Editing an antibody Fv against a bacterial toxin

The starting design was an antibody Fv modelled against a bacterial protein, the cytotoxic translational repressor of a toxin-antitoxin stability system. It sat on the target through its heavy chain, with the long CDR-H3 loop lying across a strand and the neighbouring helices.

Target sequence: MYRIAWTRKAQKQLLAIAHAHRKPIVDAVEGLAQWPGCQNVRNLVNRDGYRLRVGRYRVLFTVHEGECHIIQVEEVKKRDERTY

Starting design: VH: QVQLVESGGGVVRPGRSLRLSCAASGFAFRKFDMNWVRQAPGKGLEWVAYIDNEGDDKYYRDSVKGRFTISRDDSKNTLYLQMNSLRTEDTAVYYCARIFYEFGPDLGPFYYLDVWGLGTTVTVSS VL: DIVMTQSPLSLSVTPGEPASISCRSSQSLLNKEGNSYLDWYLQKPGHSPQLLIYLNSNRFSGVPDRFSGSGSGTEYTLKISRVEAEDVGVYYCMQTRQDPITFGQGTKLEIK

Predicted starting complex, target first:
Amino acid sequence: MYRIAWTRKAQKQLLAIAHAHRKPIVDAVEGLAQWPGCQNVRNLVNRDGYRLRVGRYRVLFTVHEGECHIIQVEEVKKRDERTY
Amino acid sequence: QVQLVESGGGVVRPGRSLRLSCAASGFAFRKFDMNWVRQAPGKGLEWVAYIDNEGDDKYYRDSVKGRFTISRDDSKNTLYLQMNSLRTEDTAVYYCARIFYEFGPDLGPFYYLDVWGLGTTVTVSS
Amino acid sequence: DIVMTQSPLSLSVTPGEPASISCRSSQSLLNKEGNSYLDWYLQKPGHSPQLLIYLNSNRFSGVPDRFSGSGSGTEYTLKISRVEAEDVGVYYCMQTRQDPITFGQGTKLEIK
């Protein structure tokens, strides 16, 4: 089972999101502890790491194995629904 | 096993320099922000310096600014503290500590120092 | 800087008896959401510090029920309901409300 760690950057990004939207994100991130049996995850293109989809939000994370199994939440971003 | 091991302490006269090392093992060192914390003989704990995981942001307690430099070498899983112009007031056990960031049950952000080394002793005396 | 003041600086407790340690801050440790950014650490003899309580009242994983934290604003208390021999050491409060983080002076707990 993986321990969930946050970068300082990701923590600040979540706090900038409206309070009502934070719980679904945190709950979905807590579900990553069951890695690799997780839903709504895709590999990032052309880089190491993964993204977790939570509604309009994306959670970028990396997976680290060793004597301690860590999932590092790197960023929490809002996807712009209008893209040119 | 997650482990931090400090080294490089010693006895030196005021005005001299020492470099402390903190060897990390058992975790992805490059992903974690780190602190140095010290404890003078018979005194409490005192934060000394901070470095973020990328090595870009560094902060120091006022009494060591300009004299101490925190750095990291992620290829060697090692945190450093370069201590120049040492003073008798810098006499302490120096710990490195890993910073762990979380959210609590009420979604409040917090962090704590979850892994500490056993410390290395620096004595600055005439 | 936020000054953290602990009281008492030393106490001696008979096993099975309660202990109480106070921590006062020079400024409020509350944020706008009502969280108190006050943690408690224990440094056992010959060991490095270990986290006991985070955000005033939450026990860290593996910390026994006999430890509890309470308080708000500028005044905080760590209680041990029934002191055991393994509880010997120095207890520190630490604030993370404002950089730089700061610690209390420590409270040495001994068994009498």
């Amino acid at each position: 089972m993986y321990r969930i760690a946050w970068t300082r950057k990701a923590q600040k990004q979540l706090l900038a999101i409206a309070h009502a939207h934070r719980k679904p994100i945190v709950d979905a991130v807590e579900g990553l502890a069951q890695w690799p049996g997780c839903q709504n995850v895709r590999n990032l293109v052309n880089r190491d790491g993964y993204r977790l989809r939570v509604g309009r939000y994306r959670v970028l994370f990396t997976v680290h194995e060793g004597e301690c199994h860590i999932i590092q939440v790197e960023e929490v971003k809002k996807r712009d629904e209008r893209t040119y | 096993q997650v482990q931090l091991v400090e080294s490089g302490g010693g006895v030196v006269r005021p005005g001299r320099s020492l470099r402390l090392s903190c060897a990390a093992s058992g975790f992805a060192f490059r992903k974690f922000d780190m602190n140095w914390v010290r404890q003078a003989p018979g005194k409490g704990l005192e934060w000394v310096a901070y470095i973020d995981n990328e090595g870009d942001d560094k902060y120091y307690r006022d009494s060591v600014k300009g004299r101490f430099t925190i750095s990291r070498d992620d290829s060697k899983n090692t945190l450093y503290l370069q201590m120049n112009s040492l003073r008798t007031e810098d006499t302490a056990v120096y710990y490195c500590a890993r910073i762990f960031y979380e959210f609590g049950p009420d979604l409040g952000p917090f962090y704590y120092l979850d892994v500490w080394g056993l410390g290395t002793t620096v004595t600055v005396s005439s | 800087d936020i000054v953290m003041t602990q009281s008492p600086l030393s106490l001696s407790v008979t096993p099975g008896e309660p202990a109480s340690i106070s921590c006062r801050s020079s400024q409020s440790l509350l944020n706008k959401e009502g969280n108190s950014y006050l943690d408690w650490y224990l440094q056992k003899p010959g060991h490095s510090p270990q986290l006991l309580i985070y955000l005033n009242s939450n026990r860290f994983s593996g910390v026994p029920d006999r430890f509890s934290g309470s308080g708000s604003g500028t005044e905080y208390t760590l209680k041990i309901s029934r002191v055991e021999a393994e509880d010997v050491g120095v207890y520190y409060c630490m604030q993370t409300r404002q950089d730089p983080i700061t610690f209390g002076q420590g409270t040495k707990l001994e068994i009498k």

Binder residues carry H: for the heavy chain or L: for the light chain, and target residues have no prefix. Numbering is sequential along each chain and follows no antibody scheme.

In CDR-H3, H:Phe100 and H:Tyr101 lay along the strand from Arg3 to Trp6, while H:Phe103, H:Leu107 and H:Pro109 covered the helices. H:Tyr112 and H:Asp114 held Arg3 with a hydrogen bond and a salt bridge. CDR-H1 rested on the strands around His64 and Glu74. All structures and outcomes here came from prediction rather than measurement, and real binding may differ.

The first mutant, H:Tyr112Gly, removed the side chain that hydrogen-bonded to Arg3. It was predicted to be very harmful, and the antibody could no longer be placed on the target with confidence. Losing the bond may have mattered, as may the flexibility that glycine brings to the base of a long loop.

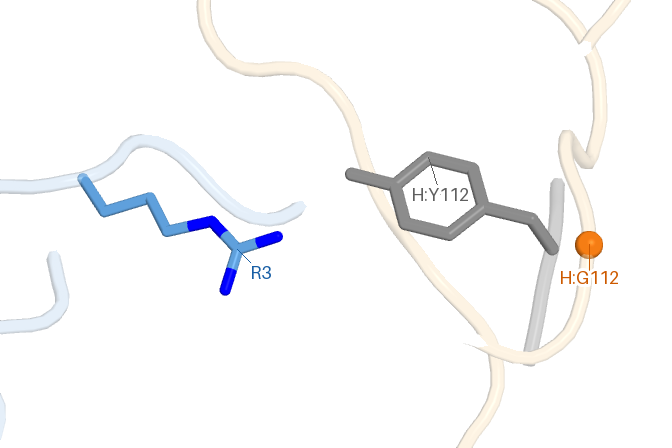
H:Tyr112Gly near Arg3, overlaid on the starting pose, with the old side chain gray, the new one orange and target residues blue. These views use one predicted model apiece and draw its polar contacts as dashes; the description keeps to bonds found in a majority of the models.

H:Pro109Asn replaced a proline that rested against Leu15. This too came out as very harmful in the prediction, leaving no dependable pose. Proline offers a nonpolar surface and restrains the backbone, and the polar, more flexible asparagine probably did neither job well.

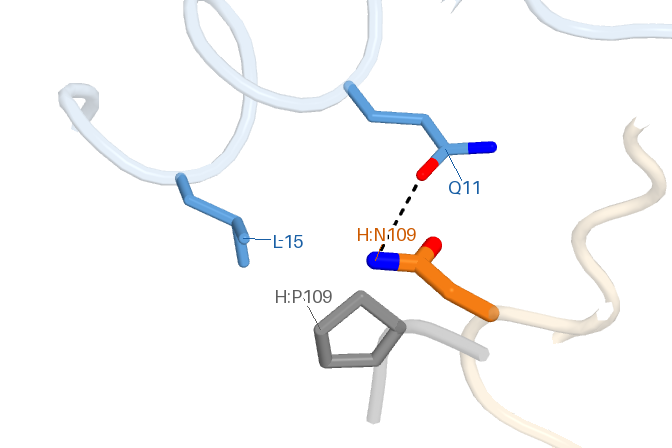
H:Pro109Asn beside Gln11 and Leu15.

H:Phe110Tyr added a hydroxyl to a ring that only grazed Gln11. The edit was predicted to be harmless but brought no gain, so it was not kept. Tyrosine stayed just as marginal to the interface, which may explain the indifference. Elsewhere, a backbone hydrogen bond between H:Gly26 and Cys68 disappeared at no evident cost.

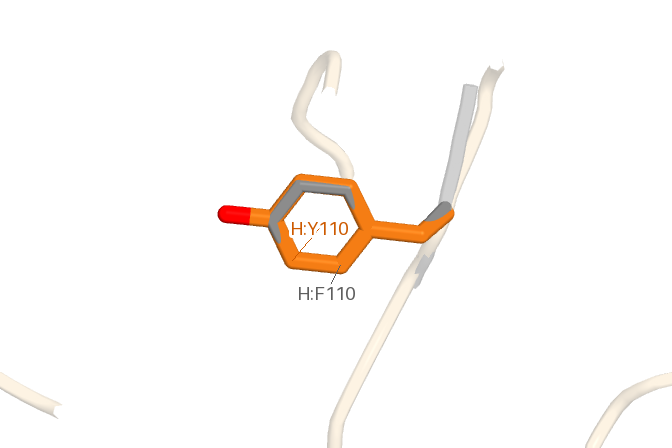
H:Phe110Tyr, with no target residue near enough to draw.

H:Arg98Lys/H:Phe100His changed an arginine lying near the similarly charged Arg3 and a phenylalanine packed against Arg3, Ile4 and Ala5. Together they were predicted to do great harm, and no reliable complex emerged. Lysine retained the positive charge, while histidine offered a smaller, more polar ring. Poorer packing on the strand was a plausible cause, though neither edit was tested alone.

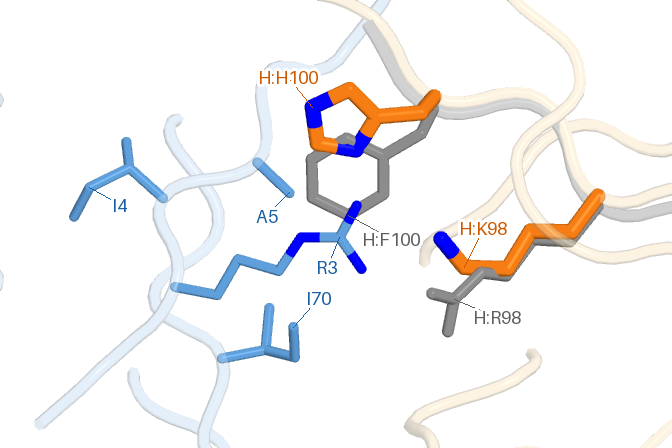
H:Arg98Lys/H:Phe100His overlaid on the starting pose, with Arg3, Ile4, Ala5 and Ile70.

H:Tyr101Leu/L:Glu33Tyr involved both chains. H:Tyr101 had shared a backbone hydrogen bond with Trp6 and touched Trp6, Arg8 and Gln11, whereas L:Glu33 had no lasting contact with the target. The predicted effect was very harmful, and the antibody's position became uncertain. Leucine may have been a poor match for the polar Arg8 and Gln11, but the light-chain edit could also have contributed.

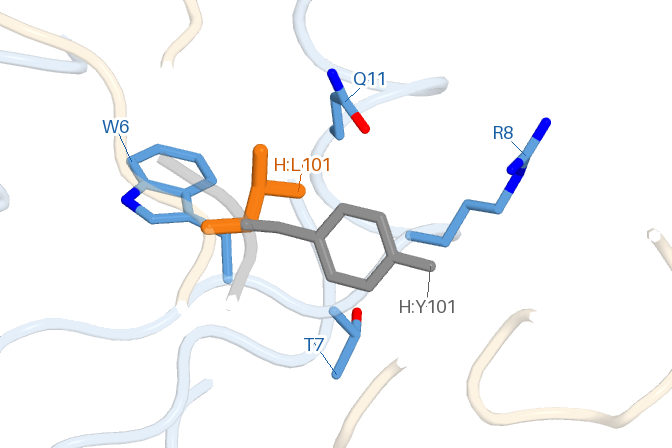
H:Tyr101Leu among Trp6, Thr7, Arg8 and Gln11.

In H:Leu107Ile/H:Pro109Leu, the original leucine had leaned on Arg22, Lys23 and Val26, and the proline on Leu15. The mutant was predicted to be very harmful and gave no trustworthy pose. Both replacements were hydrophobic, which suggested that side-chain shape or loop geometry mattered beyond simple greasiness.

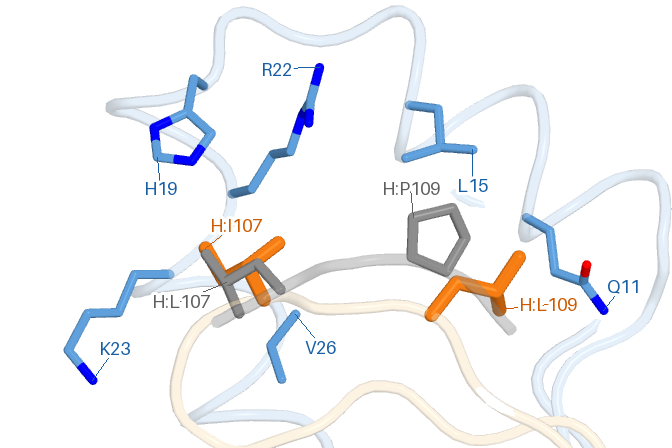
H:Leu107Ile/H:Pro109Leu with Leu15, Arg22, Lys23 and Val26.

H:Phe100Trp/H:Phe103Thr enlarged the ring lying on Arg3, Ile4 and Ala5, and removed the ring nestled among Trp6, Gln11, Leu14 and Leu15. Severe harm was predicted, with no clear placement on the target. Tryptophan may have crowded the strand, or threonine may have left a largely hydrophobic patch uncovered. The starting design remained the running best.

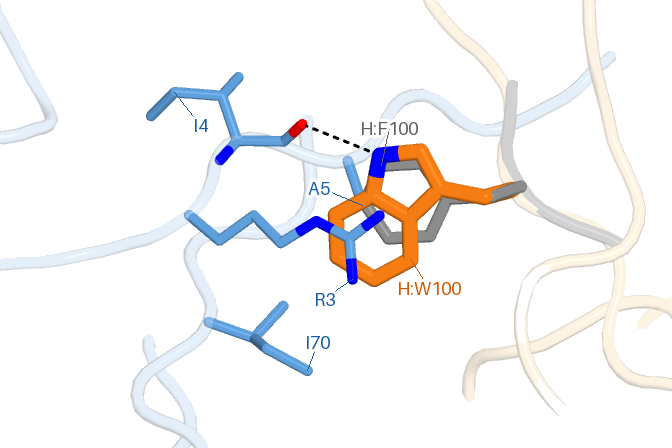
H:Phe100Trp beside Arg3, Ile4, Ala5 and Ile70.

H:Ala28Met/H:Lys31Tyr altered CDR-H1, where the alanine touched His64 and the lysine lay against His64 and Gln72 while forming a salt bridge with Glu74. The pair was predicted to be very helpful and became the running best. Methionine stayed on His64, and tyrosine packed against His64, Gln72 and Glu74, hydrogen-bonding to the glutamate. The H:Gly26 bond to Cys68 and the H:Phe32 contact with Ile70 were lost. An exposed salt bridge often contributes little, so a neutral hydrogen-bonding residue may have suited this surface better, although this mutant could not separate the two edits.

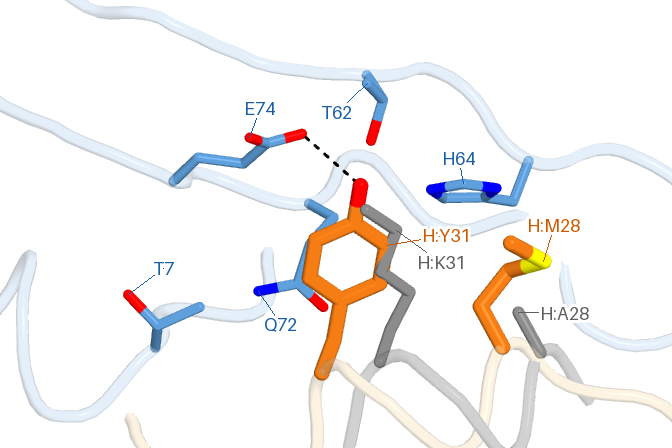
H:Ala28Met/H:Lys31Tyr with His64, Gln72 and Glu74.

On that background, H:Tyr101Arg replaced the ring that touched Trp6, Arg8 and Gln11. Predicted to be helpful, it joined the CDR-H1 edits in the running best. Arginine kept those contacts and the backbone bond to Trp6, and added a hydrogen bond to Gln11, which may have outweighed its closeness to the positive Arg8. The loop's other contacts also shifted: H:Phe103 reached Val26, H:Pro105 met Val26 and Glu30, and H:Leu107 left Arg22, Lys23 and Val26. Some of the benefit may have come from that rearrangement.

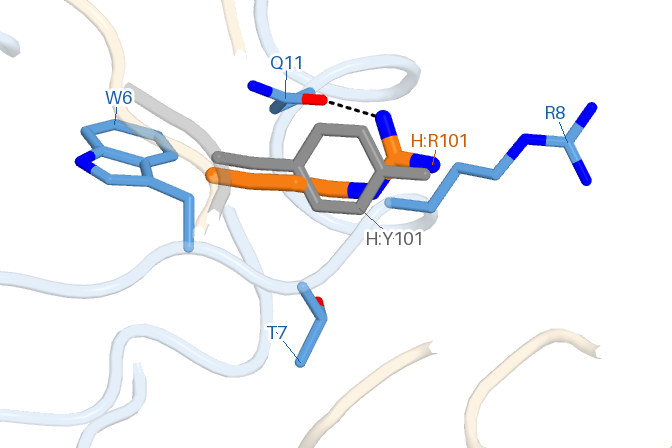
H:Tyr101Arg among Trp6, Thr7, Arg8 and Gln11.

H:Tyr59Asp put a negative charge in CDR-H2, where tyrosine had just brushed Arg8. Its predicted effect was neutral, and it was set aside. The aspartate made no persistent target contact, probably because it was too short to pair with Arg8 from there.

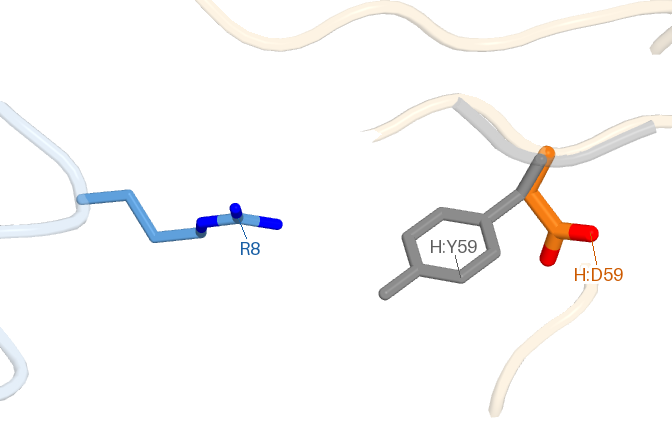
H:Tyr59Asp near Arg8.

H:Asp33Glu/H:Pro109Leu lengthened an acidic side chain at the fringe of Arg8 and replaced the proline, which now lay against both Gln11 and Leu15. The combination was predicted to be very harmful. Both new residues kept their predecessors' contacts, but H:Arg101 drew away from Arg8 and stopped packing on Trp6. Meanwhile H:Leu107 returned to Arg22 and Lys23, and H:Phe100 touched Ile70. These changes suggested a reshaped CDR-H3, consistent with the earlier mutants lacking this proline, though the glutamate could have shared the blame.

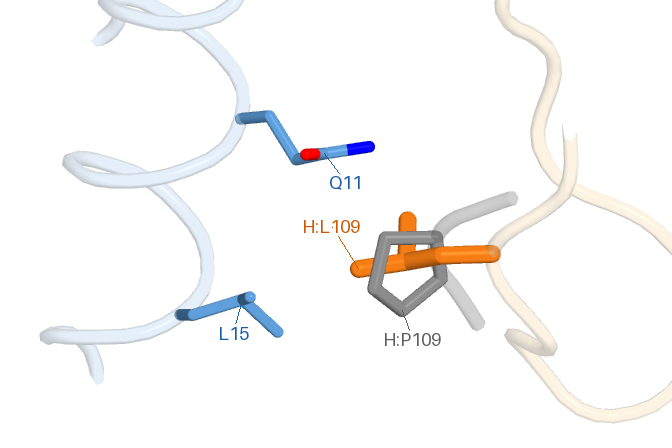
H:Pro109Leu beside Gln11 and Leu15.

H:Tyr50Leu/H:Arg101Lys exchanged a tyrosine that by now only skimmed Arg8, along with the arginine that contacted Trp6, Arg8 and Gln11. This mutant was predicted to be harmful and was dropped. Leucine had no steady hold on the target. Lysine kept the backbone bond to Trp6 and still touched Arg8 and Gln11, but lost the packing on Trp6 and the hydrogen bond to Gln11. The H:Phe110 backbone also lost its bond to Gln11. A new salt bridge between H:Asp52 and Arg8 apparently did not compensate. Arginine's flat guanidinium group may have offered more than charge, but the paired edits left that unproven.

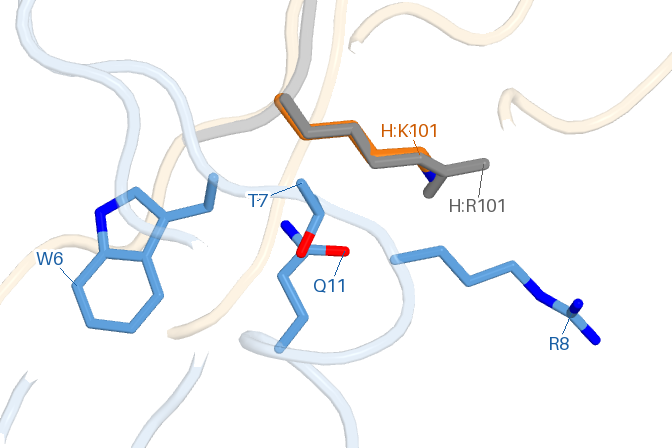
H:Arg101Lys among Trp6, Thr7, Arg8 and Gln11.

H:Tyr31Asn removed a ring that, in the running best, lay on Gln72 and Glu74 and hydrogen-bonded to Glu74. The swap was predicted to be harmless without being an improvement, so tyrosine stayed. Asparagine touched Gln72 and found its own hydrogen bond to His64. It seemed that this site did not require an aromatic ring, and that another neutral polar side chain could serve.

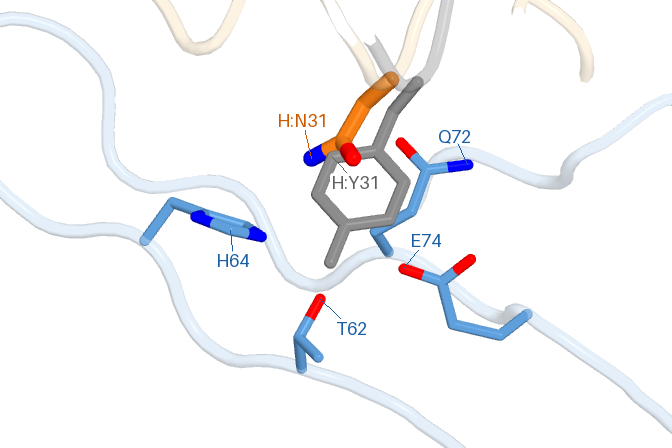
H:Tyr31Asn with Thr62, His64, Gln72 and Glu74.

H:Met28Ala restored the original residue where methionine rested on His64. The prediction was essentially unchanged, and the running best stood. Alanine still reached His64, which suggested that the earlier CDR-H1 gain owed more to replacing H:Lys31 than to adding methionine.

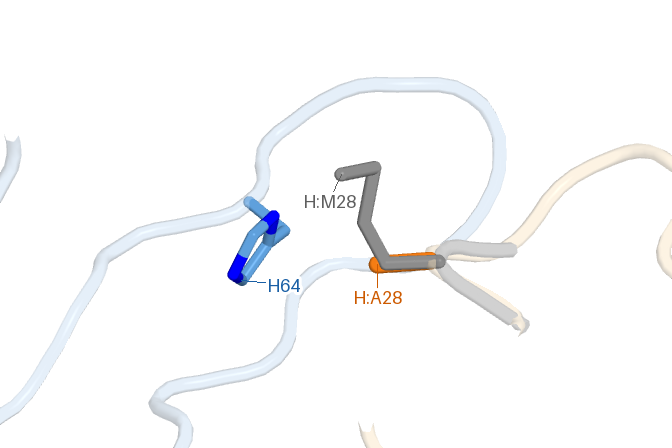
H:Met28Ala beside His64.

H:Gly26Met added a side chain where glycine had made only glancing contact with Glu67 and Cys68. It was predicted to be neither helpful nor harmful and was not carried forward. Methionine settled against Glu67, but a nonpolar contact with a charged loop residue probably offered little.

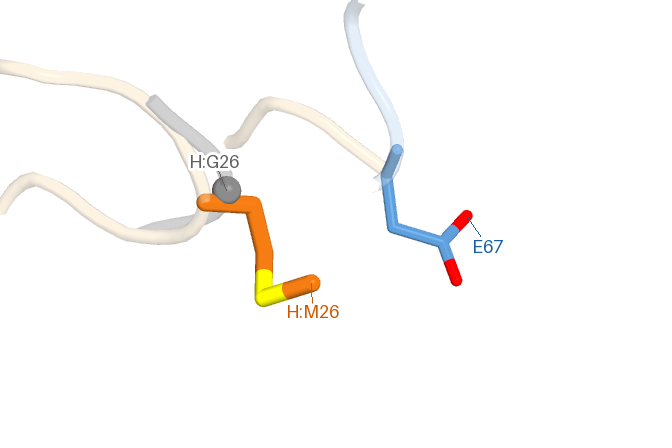
H:Gly26Met beside Glu67.

H:Met28Gly stripped away the side chain lying on His64. Harmless in the prediction, it also left the running best as it was. Glycine made no stable target contact, and H:Tyr31 lost its hydrogen bond to Glu74, so neither interaction appeared essential.

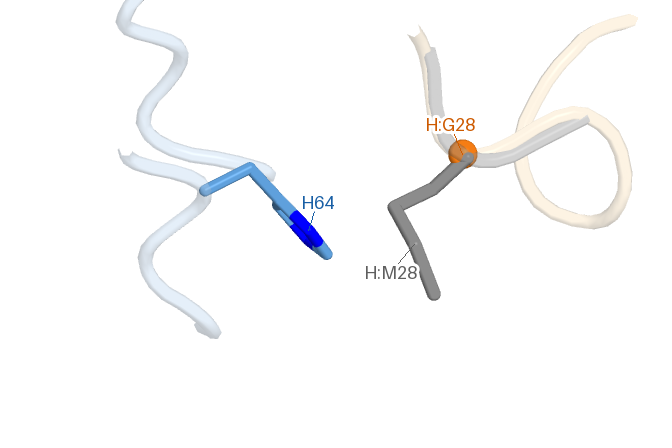
H:Met28Gly near His64.

The best design overall was H:Ala28Met/H:Lys31Tyr/H:Tyr101Arg. It was predicted to be far better than the start, and its interface was modelled with confidence.

Final design: VH: QVQLVESGGGVVRPGRSLRLSCAASGFMFRYFDMNWVRQAPGKGLEWVAYIDNEGDDKYYRDSVKGRFTISRDDSKNTLYLQMNSLRTEDTAVYYCARIFREFGPDLGPFYYLDVWGLGTTVTVSS VL: DIVMTQSPLSLSVTPGEPASISCRSSQSLLNKEGNSYLDWYLQKPGHSPQLLIYLNSNRFSGVPDRFSGSGSGTEYTLKISRVEAEDVGVYYCMQTRQDPITFGQGTKLEIK

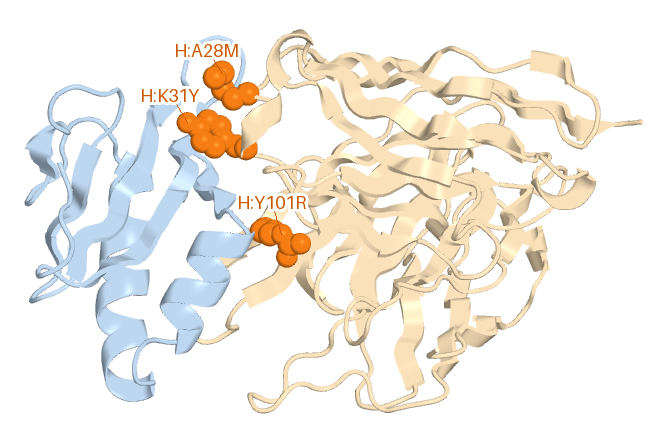
The whole final complex, with the target pale blue, the binder pale orange and the side chains that differ from the start as orange spheres.

Against this target, the predictions favored an interface carried by CDR-H3. Arginine did best of the residues tried at H:101, bonding to Gln11 while its backbone paired with Trp6. The favored loop also kept proline at H:109 against Leu15 and tyrosine at H:112 bonded to Arg3. Phenylalanines at H:100 and H:103 covered the strand and the hydrophobic patch beside it, although the evidence for them came only from paired edits.

In CDR-H1, the predictions favored a neutral hydrogen-bonding residue at H:31, either tyrosine or asparagine, apparently over lysine. Positions H:26, H:28, H:59 and H:110 tolerated the edits tried but gained nothing from them individually. The changes to avoid were those that removed the proline at H:109, cut away the tyrosine at H:112 or risked disturbing the aromatic packing of CDR-H3.